Interviewer: What surface does the binder cover on this target, a bacterial cytoplasmic protein?

Designer: A patch of helices and loops, where hydrophobic side chains lie among serines and charged residues. The structures and binding effects we discuss are all computed, not measured.

Interviewer: The target sequence is: MHVISKQPFSEAVKKYPNDRQSIMDTYNVLRRGSFSSPSELRIVFPSLDNFKHKKRWWAIDIGGNNLRLIAAIQFVHQHVYVKHIVTHAEYDRLNSRYLKGEL

The starting antibody Fv is: VH: QVQLVQSGAEVKKPGASVKVSCKASGYDFKYSVMNWVRQAPGQGLEWMGWIFAALDRTDYAQKVQGRVTMTADTSTSTAYMDLRSLRSDDTAVYYCARFATRSYYGIFDVWGQGTTVTVSS VL: DIVMTQTPLSLSVTPGQPASISCKSSQSLLEPGFPILLYWYLQKPGQPPQLLIYEVSNRFSGVPDRFSGSGSGTDFTLKISRVEAEDVGIYYCMQLLGGTFTFGQGTKVEIK

H: and L: mark its heavy and light chains, and target residues have no prefix. Numbering runs sequentially along each chain.

In CDR-L3, L:L96 rests against I43. Does L:L96->I make the antibody bind better?

Designer: No, predicted binding stays about the same. Isoleucine also rests against I43, so a similar hydrophobic side chain seems to do the same job. The starting design remains the current lead.

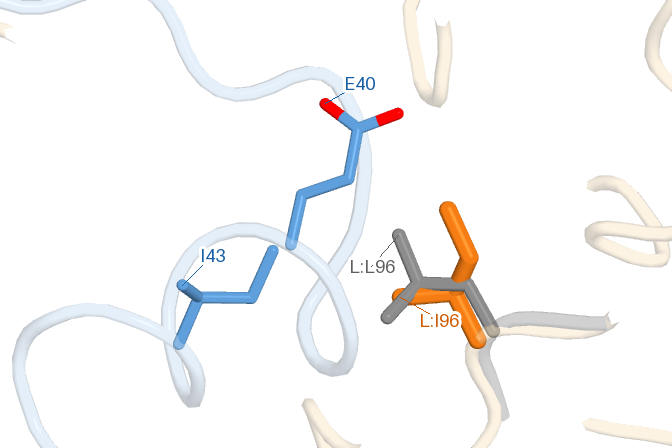
L:L96->I beside E40 and I43, with the old side chain gray, the new one orange and target residues blue. Throughout, dashed lines are the polar contacts of just the one model drawn; the text counts only contacts that most of the models share.

Interviewer: Does binding survive L:L96->A, which shortens that partner of I43?

Designer: No, it is predicted to weaken. Alanine has no steady target contact, and the pose shifts: L:E31 trades P38 and S39 for a salt bridge with R42. A methyl group is probably too short to reach I43.

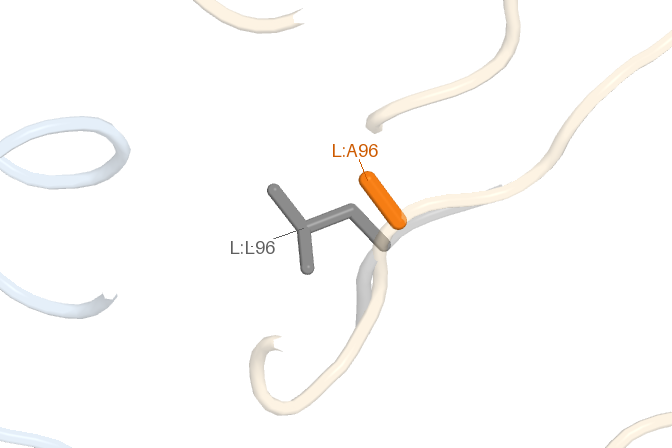
L:L96->A, with the old binder laid onto the new pose.

Interviewer: Does L:L96->Q, putting an amide beside I43, favor binding or disfavor it?

Designer: Disfavors it, in the prediction. Glutamine only grazes S39, E40 and I43, the pose shifts, and H:V33 loses its contact with I43. Length without hydrophobic character appears insufficient.

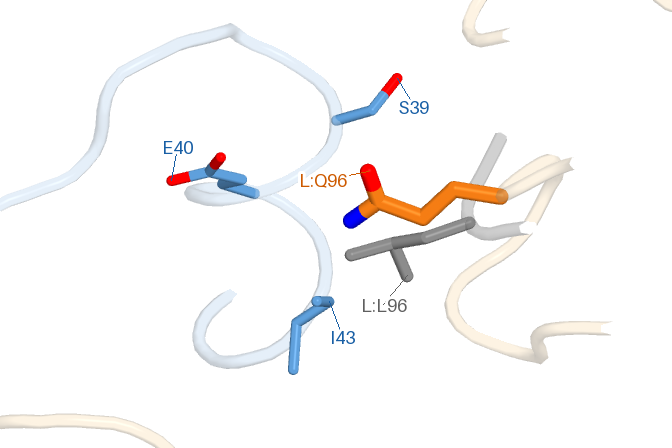
L:L96->Q with target residues S39, E40 and I43.

Interviewer: In the same loop, L:G99 forms a backbone-to-backbone hydrogen bond with S39. Does L:G99->N impair binding?

Designer: No, predicted binding is left about intact. Asparagine loses that bond and brushes R42, I43 and P46, suggesting the bond is dispensable here. The current lead keeps glycine.

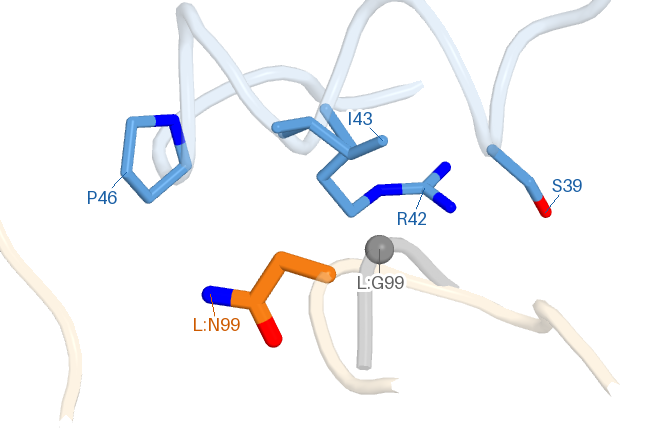
L:G99->N with target residues S39, R42, I43 and P46.

Interviewer: H:Y31 in CDR-H1 lies against N28, V29 and R32. What is your best estimate: does H:Y31->W strengthen, weaken or preserve binding?

Designer: Weakens it greatly, by this estimate. The candidate has no reliable pose, so its contacts are unknown. The larger ring system may not fit where tyrosine does.

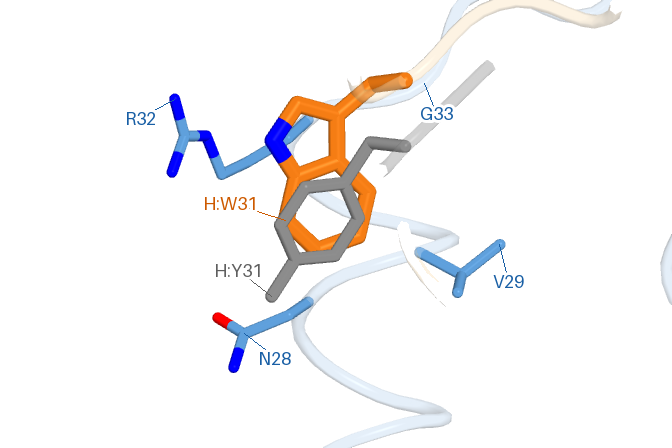
H:Y31->W with target residues N28, V29, R32 and G33.

Interviewer: H:A54 in CDR-H2 just grazes D25 and V29. Should H:A54->K be avoided?

Designer: Yes, predicted binding drops. Lysine lies against D25 and forms a salt bridge with it, so the contacts don't explain the loss. Perhaps confining a flexible, charged side chain costs more than the bridge returns.

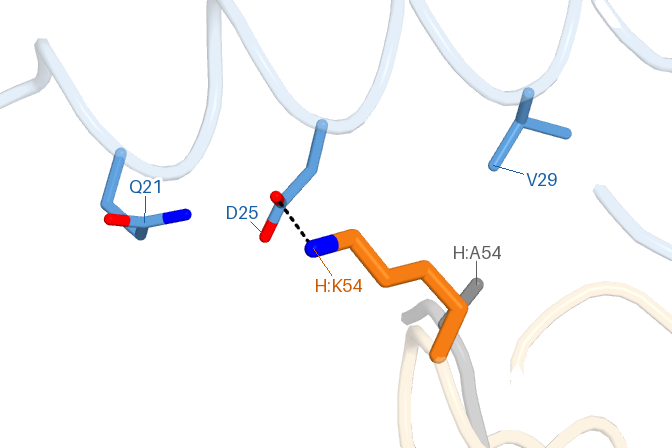
H:A54->K with target residues Q21, D25 and V29.

Interviewer: H:T101 in CDR-H3 sits against S34. Does H:T101->N improve binding?

Designer: No, computed binding is about the same, and threonine stays. Asparagine only skims S34, which suggests that close side-chain packing matters little there.

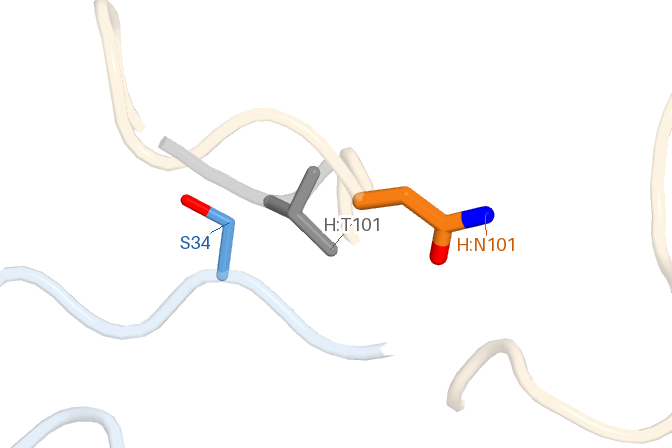
H:T101->N with target residue S34.

Interviewer: H:W50 in CDR-H2 presses against I43. Does binding survive H:W50->I intact?

Designer: Yes, and it is predicted to improve greatly, making this candidate the current lead. Isoleucine hardly touches I43, while H:K30 gains a salt bridge with D25. My inference is that removing the bulky ring lets the surrounding loops settle better against the target.

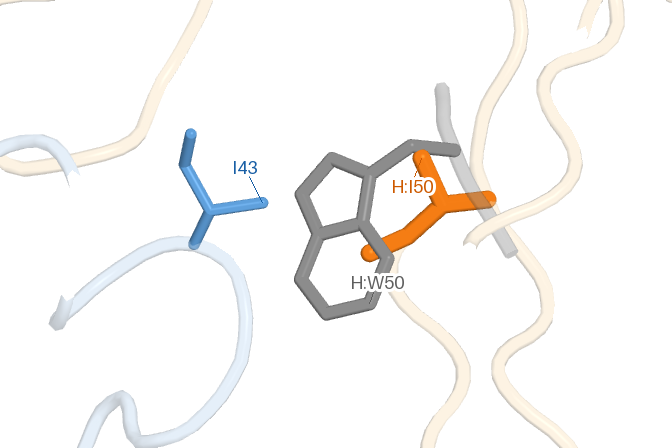
H:W50->I with target residue I43.

Interviewer: In this lead, H:R57 in CDR-H2 hydrogen-bonds to the I43 backbone and leans on V44 and P46. Does H:R57->K favor binding or disfavor it?

Designer: The prediction strongly disfavors it, and gives no dependable pose. Lysine keeps the charge, so arginine's flat guanidinium group, with its reach and hydrogen-bonding geometry, is probably what matters.

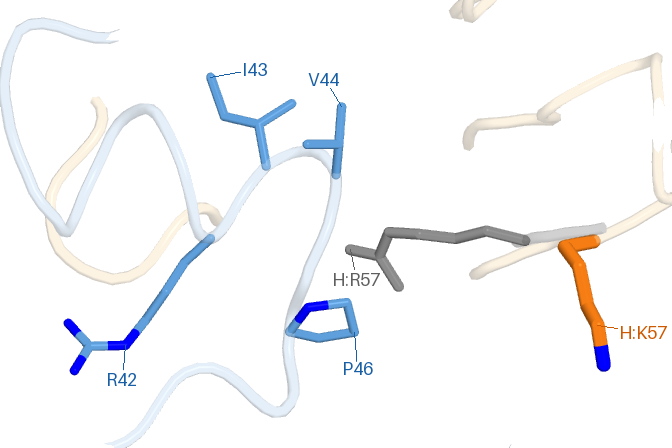
H:R57->K laid onto the earlier design's pose, with target residues R42, I43, V44 and P46.

Interviewer: H:Y31 now hydrogen-bonds to D25 and N28, besides lying against N28, V29 and R32. Does H:Y31->N impair binding?

Designer: Yes, predicted binding is badly impaired, and the pose is uncertain. Asparagine can hydrogen-bond but lacks the ring and the reach. Together with the tryptophan result, this suggests a site suited to tyrosine's particular size and shape.

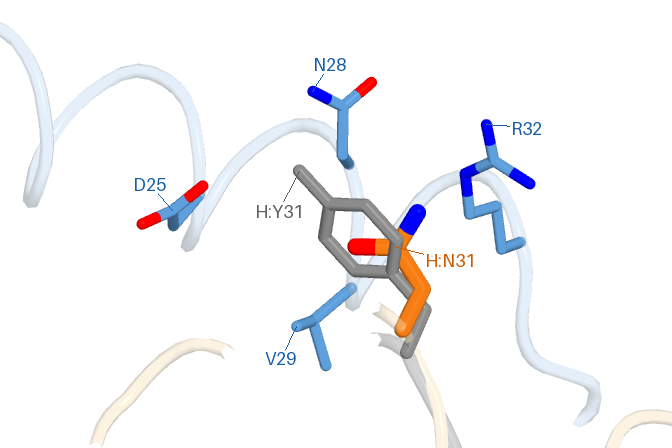
H:Y31->N laid onto the earlier design's pose, with target residues D25, N28, V29 and R32.

Interviewer: L:L96 contacts both E40 and I43 in the current lead. Should L:L96->R be avoided?

Designer: Yes, modelled binding drops sharply. Arginine lies against E40 but loses I43, and the backbone hydrogen bonds from L:G98 and L:G99 to S39 disappear. A positive charge near E40 apparently cannot replace hydrophobic packing against I43, which only leucine and isoleucine keep among these variants.

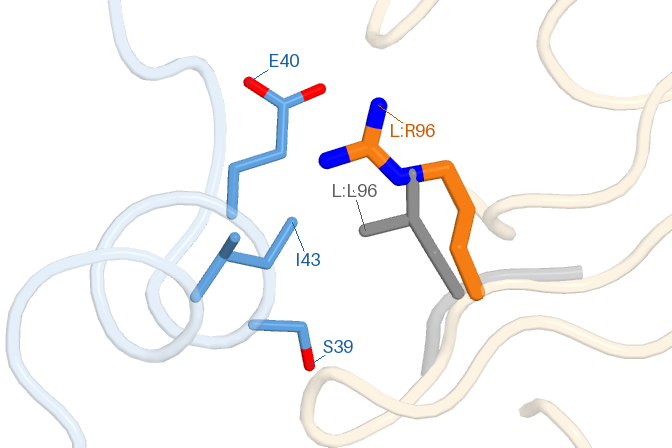
L:L96->R with target residues S39, E40 and I43.

Interviewer: H:A54 still only brushes D25 and V29. Would you expect H:A54->R to strengthen, weaken or preserve binding?

Designer: Weaken it greatly, by this estimate, with no trustworthy pose to inspect. Since lysine also fares worse, long positive side chains seem unsuited to this position, despite the nearby aspartate.

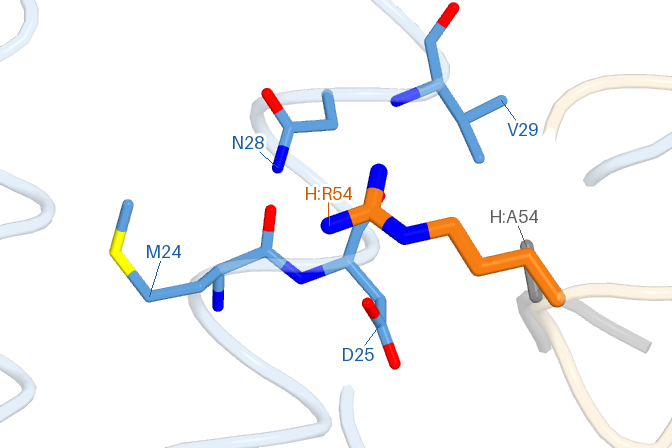
H:A54->R laid onto the earlier design's pose, with target residues M24, D25, N28 and V29.

Interviewer: Back to L:G99 and its backbone bond with S39. Does L:G99->K make the antibody bind better?

Designer: No, it is predicted to bind worse. Lysine reaches P46 and the pose shifts. L:F34 gains contact with W58, but H:L55 and H:R57 leave V44, and L:E31 leaves P38. Asparagine loses the same backbone bond harmlessly in the starting design, so the rearrangement is the likelier cause.

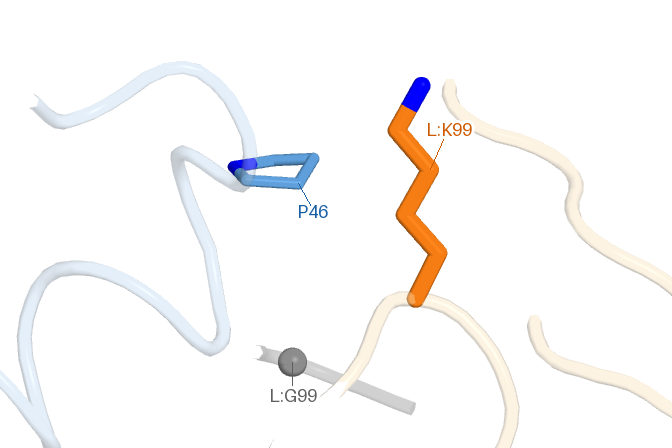
L:G99->K with target residue P46, the old binder laid onto the new pose.

Interviewer: L:L37 in CDR-L1 rests on E40. Does binding survive L:L37->N?

Designer: Yes, about intact in the prediction, and the current lead is unchanged. Asparagine hydrogen-bonds to S39 in a shifted pose. H:F99 picks up E40 and L:F34 picks up S39 and R42, while the losses include the H:K30 salt bridge. These changes may roughly cancel.

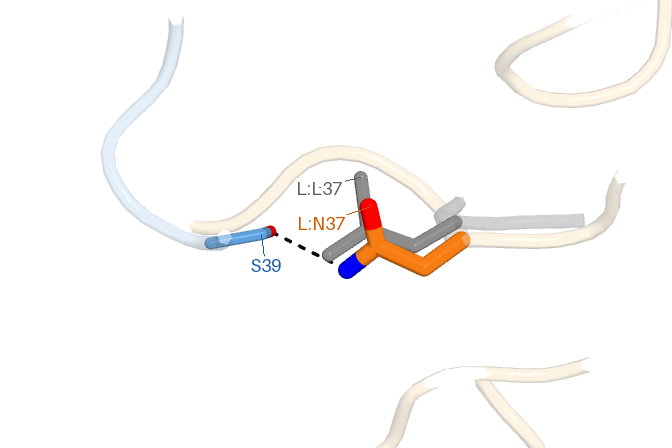
L:L37->N with target residue S39, the old binder laid onto the new pose.

Interviewer: H:K30 in CDR-H1 makes that salt bridge with D25. Does H:K30->L favor binding or disfavor it?

Designer: Disfavors it, as modelled. Leucine makes no lasting target contact. Losing the bridge may contribute, but the previous candidate loses it without penalty, so the broader benefit may be having a charged, polar residue here.

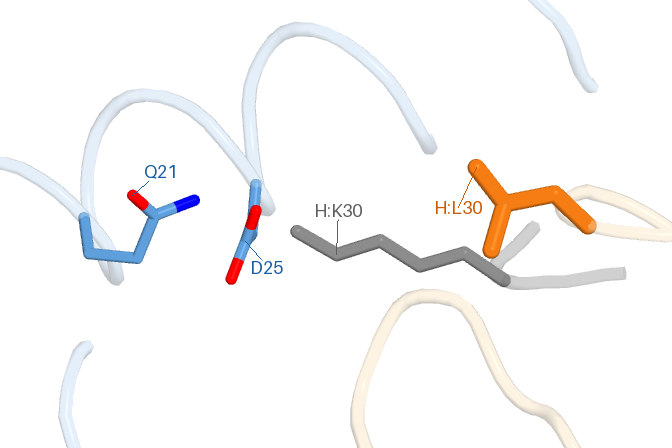
H:K30->L with target residues Q21 and D25.

Interviewer: H:I107 in CDR-H3 has no steady contact with the target. Does H:I107->G impair binding?

Designer: No, it improves predicted binding and joins H:W50->I in the current lead. Glycine has no steady contact either. H:F99 gains E40, while L:L37 leaves E40 and H:K30 loses its salt bridge. Those exchanges don't clearly explain the gain, though glycine may let the loop adopt a more suitable shape.

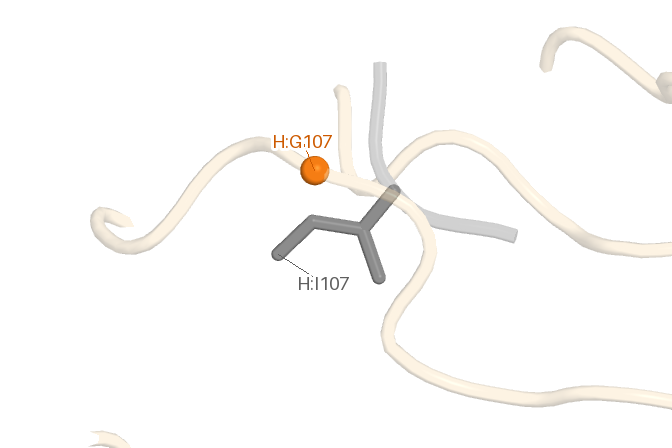
Close-up of H:I107->G.

Interviewer: H:I50 only grazes I43. Does H:I50->W, restoring the original residue, strengthen, weaken or preserve binding?

Designer: Weakens it greatly, by this estimate. Tryptophan also only grazes I43 now. H:L55 loses V44, and H:R57 and L:E31 lose their hydrogen bonds to the backbones of I43 and S39, respectively. That supports the idea that bulk here keeps other residues from seating well.

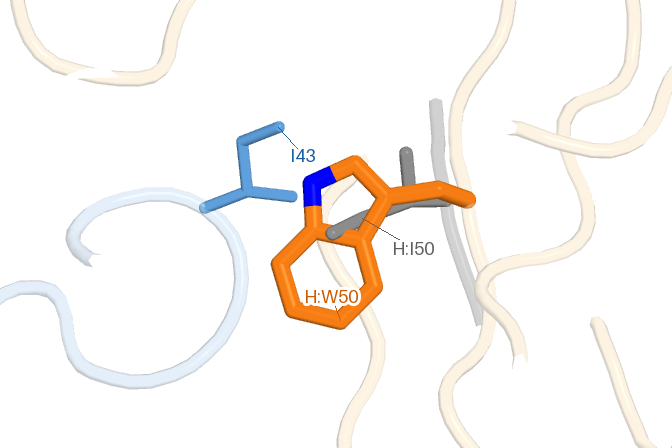
H:I50->W with target residue I43.

Interviewer: Which design comes out best overall?

Designer: The one carrying H:W50->I and H:I107->G. It is predicted to bind far better than the start, and its modelled interface is confident.

Its sequence is: VH: QVQLVQSGAEVKKPGASVKVSCKASGYDFKYSVMNWVRQAPGQGLEWMGIIFAALDRTDYAQKVQGRVTMTADTSTSTAYMDLRSLRSDDTAVYYCARFATRSYYGGFDVWGQGTTVTVSS VL: DIVMTQTPLSLSVTPGQPASISCKSSQSLLEPGFPILLYWYLQKPGQPPQLLIYEVSNRFSGVPDRFSGSGSGTDFTLKISRVEAEDVGIYYCMQLLGGTFTFGQGTKVEIK

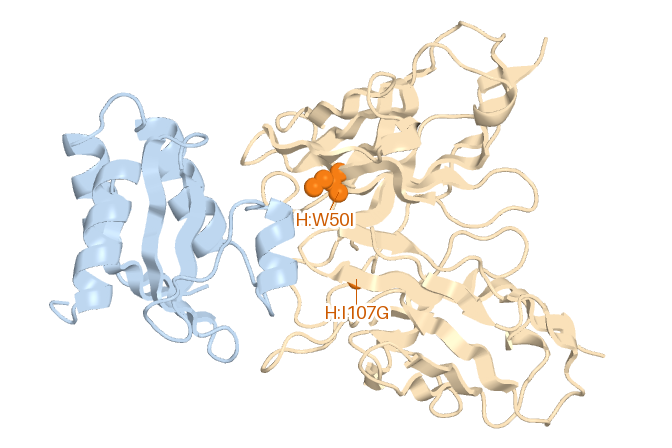
The final complex, with the target pale blue, the binder pale orange and the side chains that differ from the start as orange spheres.

Interviewer: What does this target want from a binder?

Designer: The predictions favor a hydrophobic surround for I43, supplied by H:V33, H:F99, L:L96 and L:F101. Leucine or isoleucine suits L:96, and isoleucine is much preferred to tryptophan at H:50. They also favor tyrosine at H:31 against N28, V29 and R32, and arginine at H:57 to reach the I43 backbone and P46. Lysine is preferred to leucine at H:30, and glycine to isoleucine at H:107, apparently indirectly.

Other contacts belong to the final model but are untested by mutation. H:F52 and H:L55 cover V29 and V44, and L:F34 covers S37, P38 and F75. The acidic H:D28 and L:E31 pair with R32 and R42, respectively, while L:E31 and L:G98 hydrogen-bond to S39.

Asparagine appears tolerated at H:101, L:37 and L:99. The predictions argue against alanine, glutamine or arginine at L:96, tryptophan or asparagine at H:31, and lysine at H:57 or L:99. They also favor keeping H:54 small: a nearby acidic residue on the target is not reason enough to add a long positive side chain.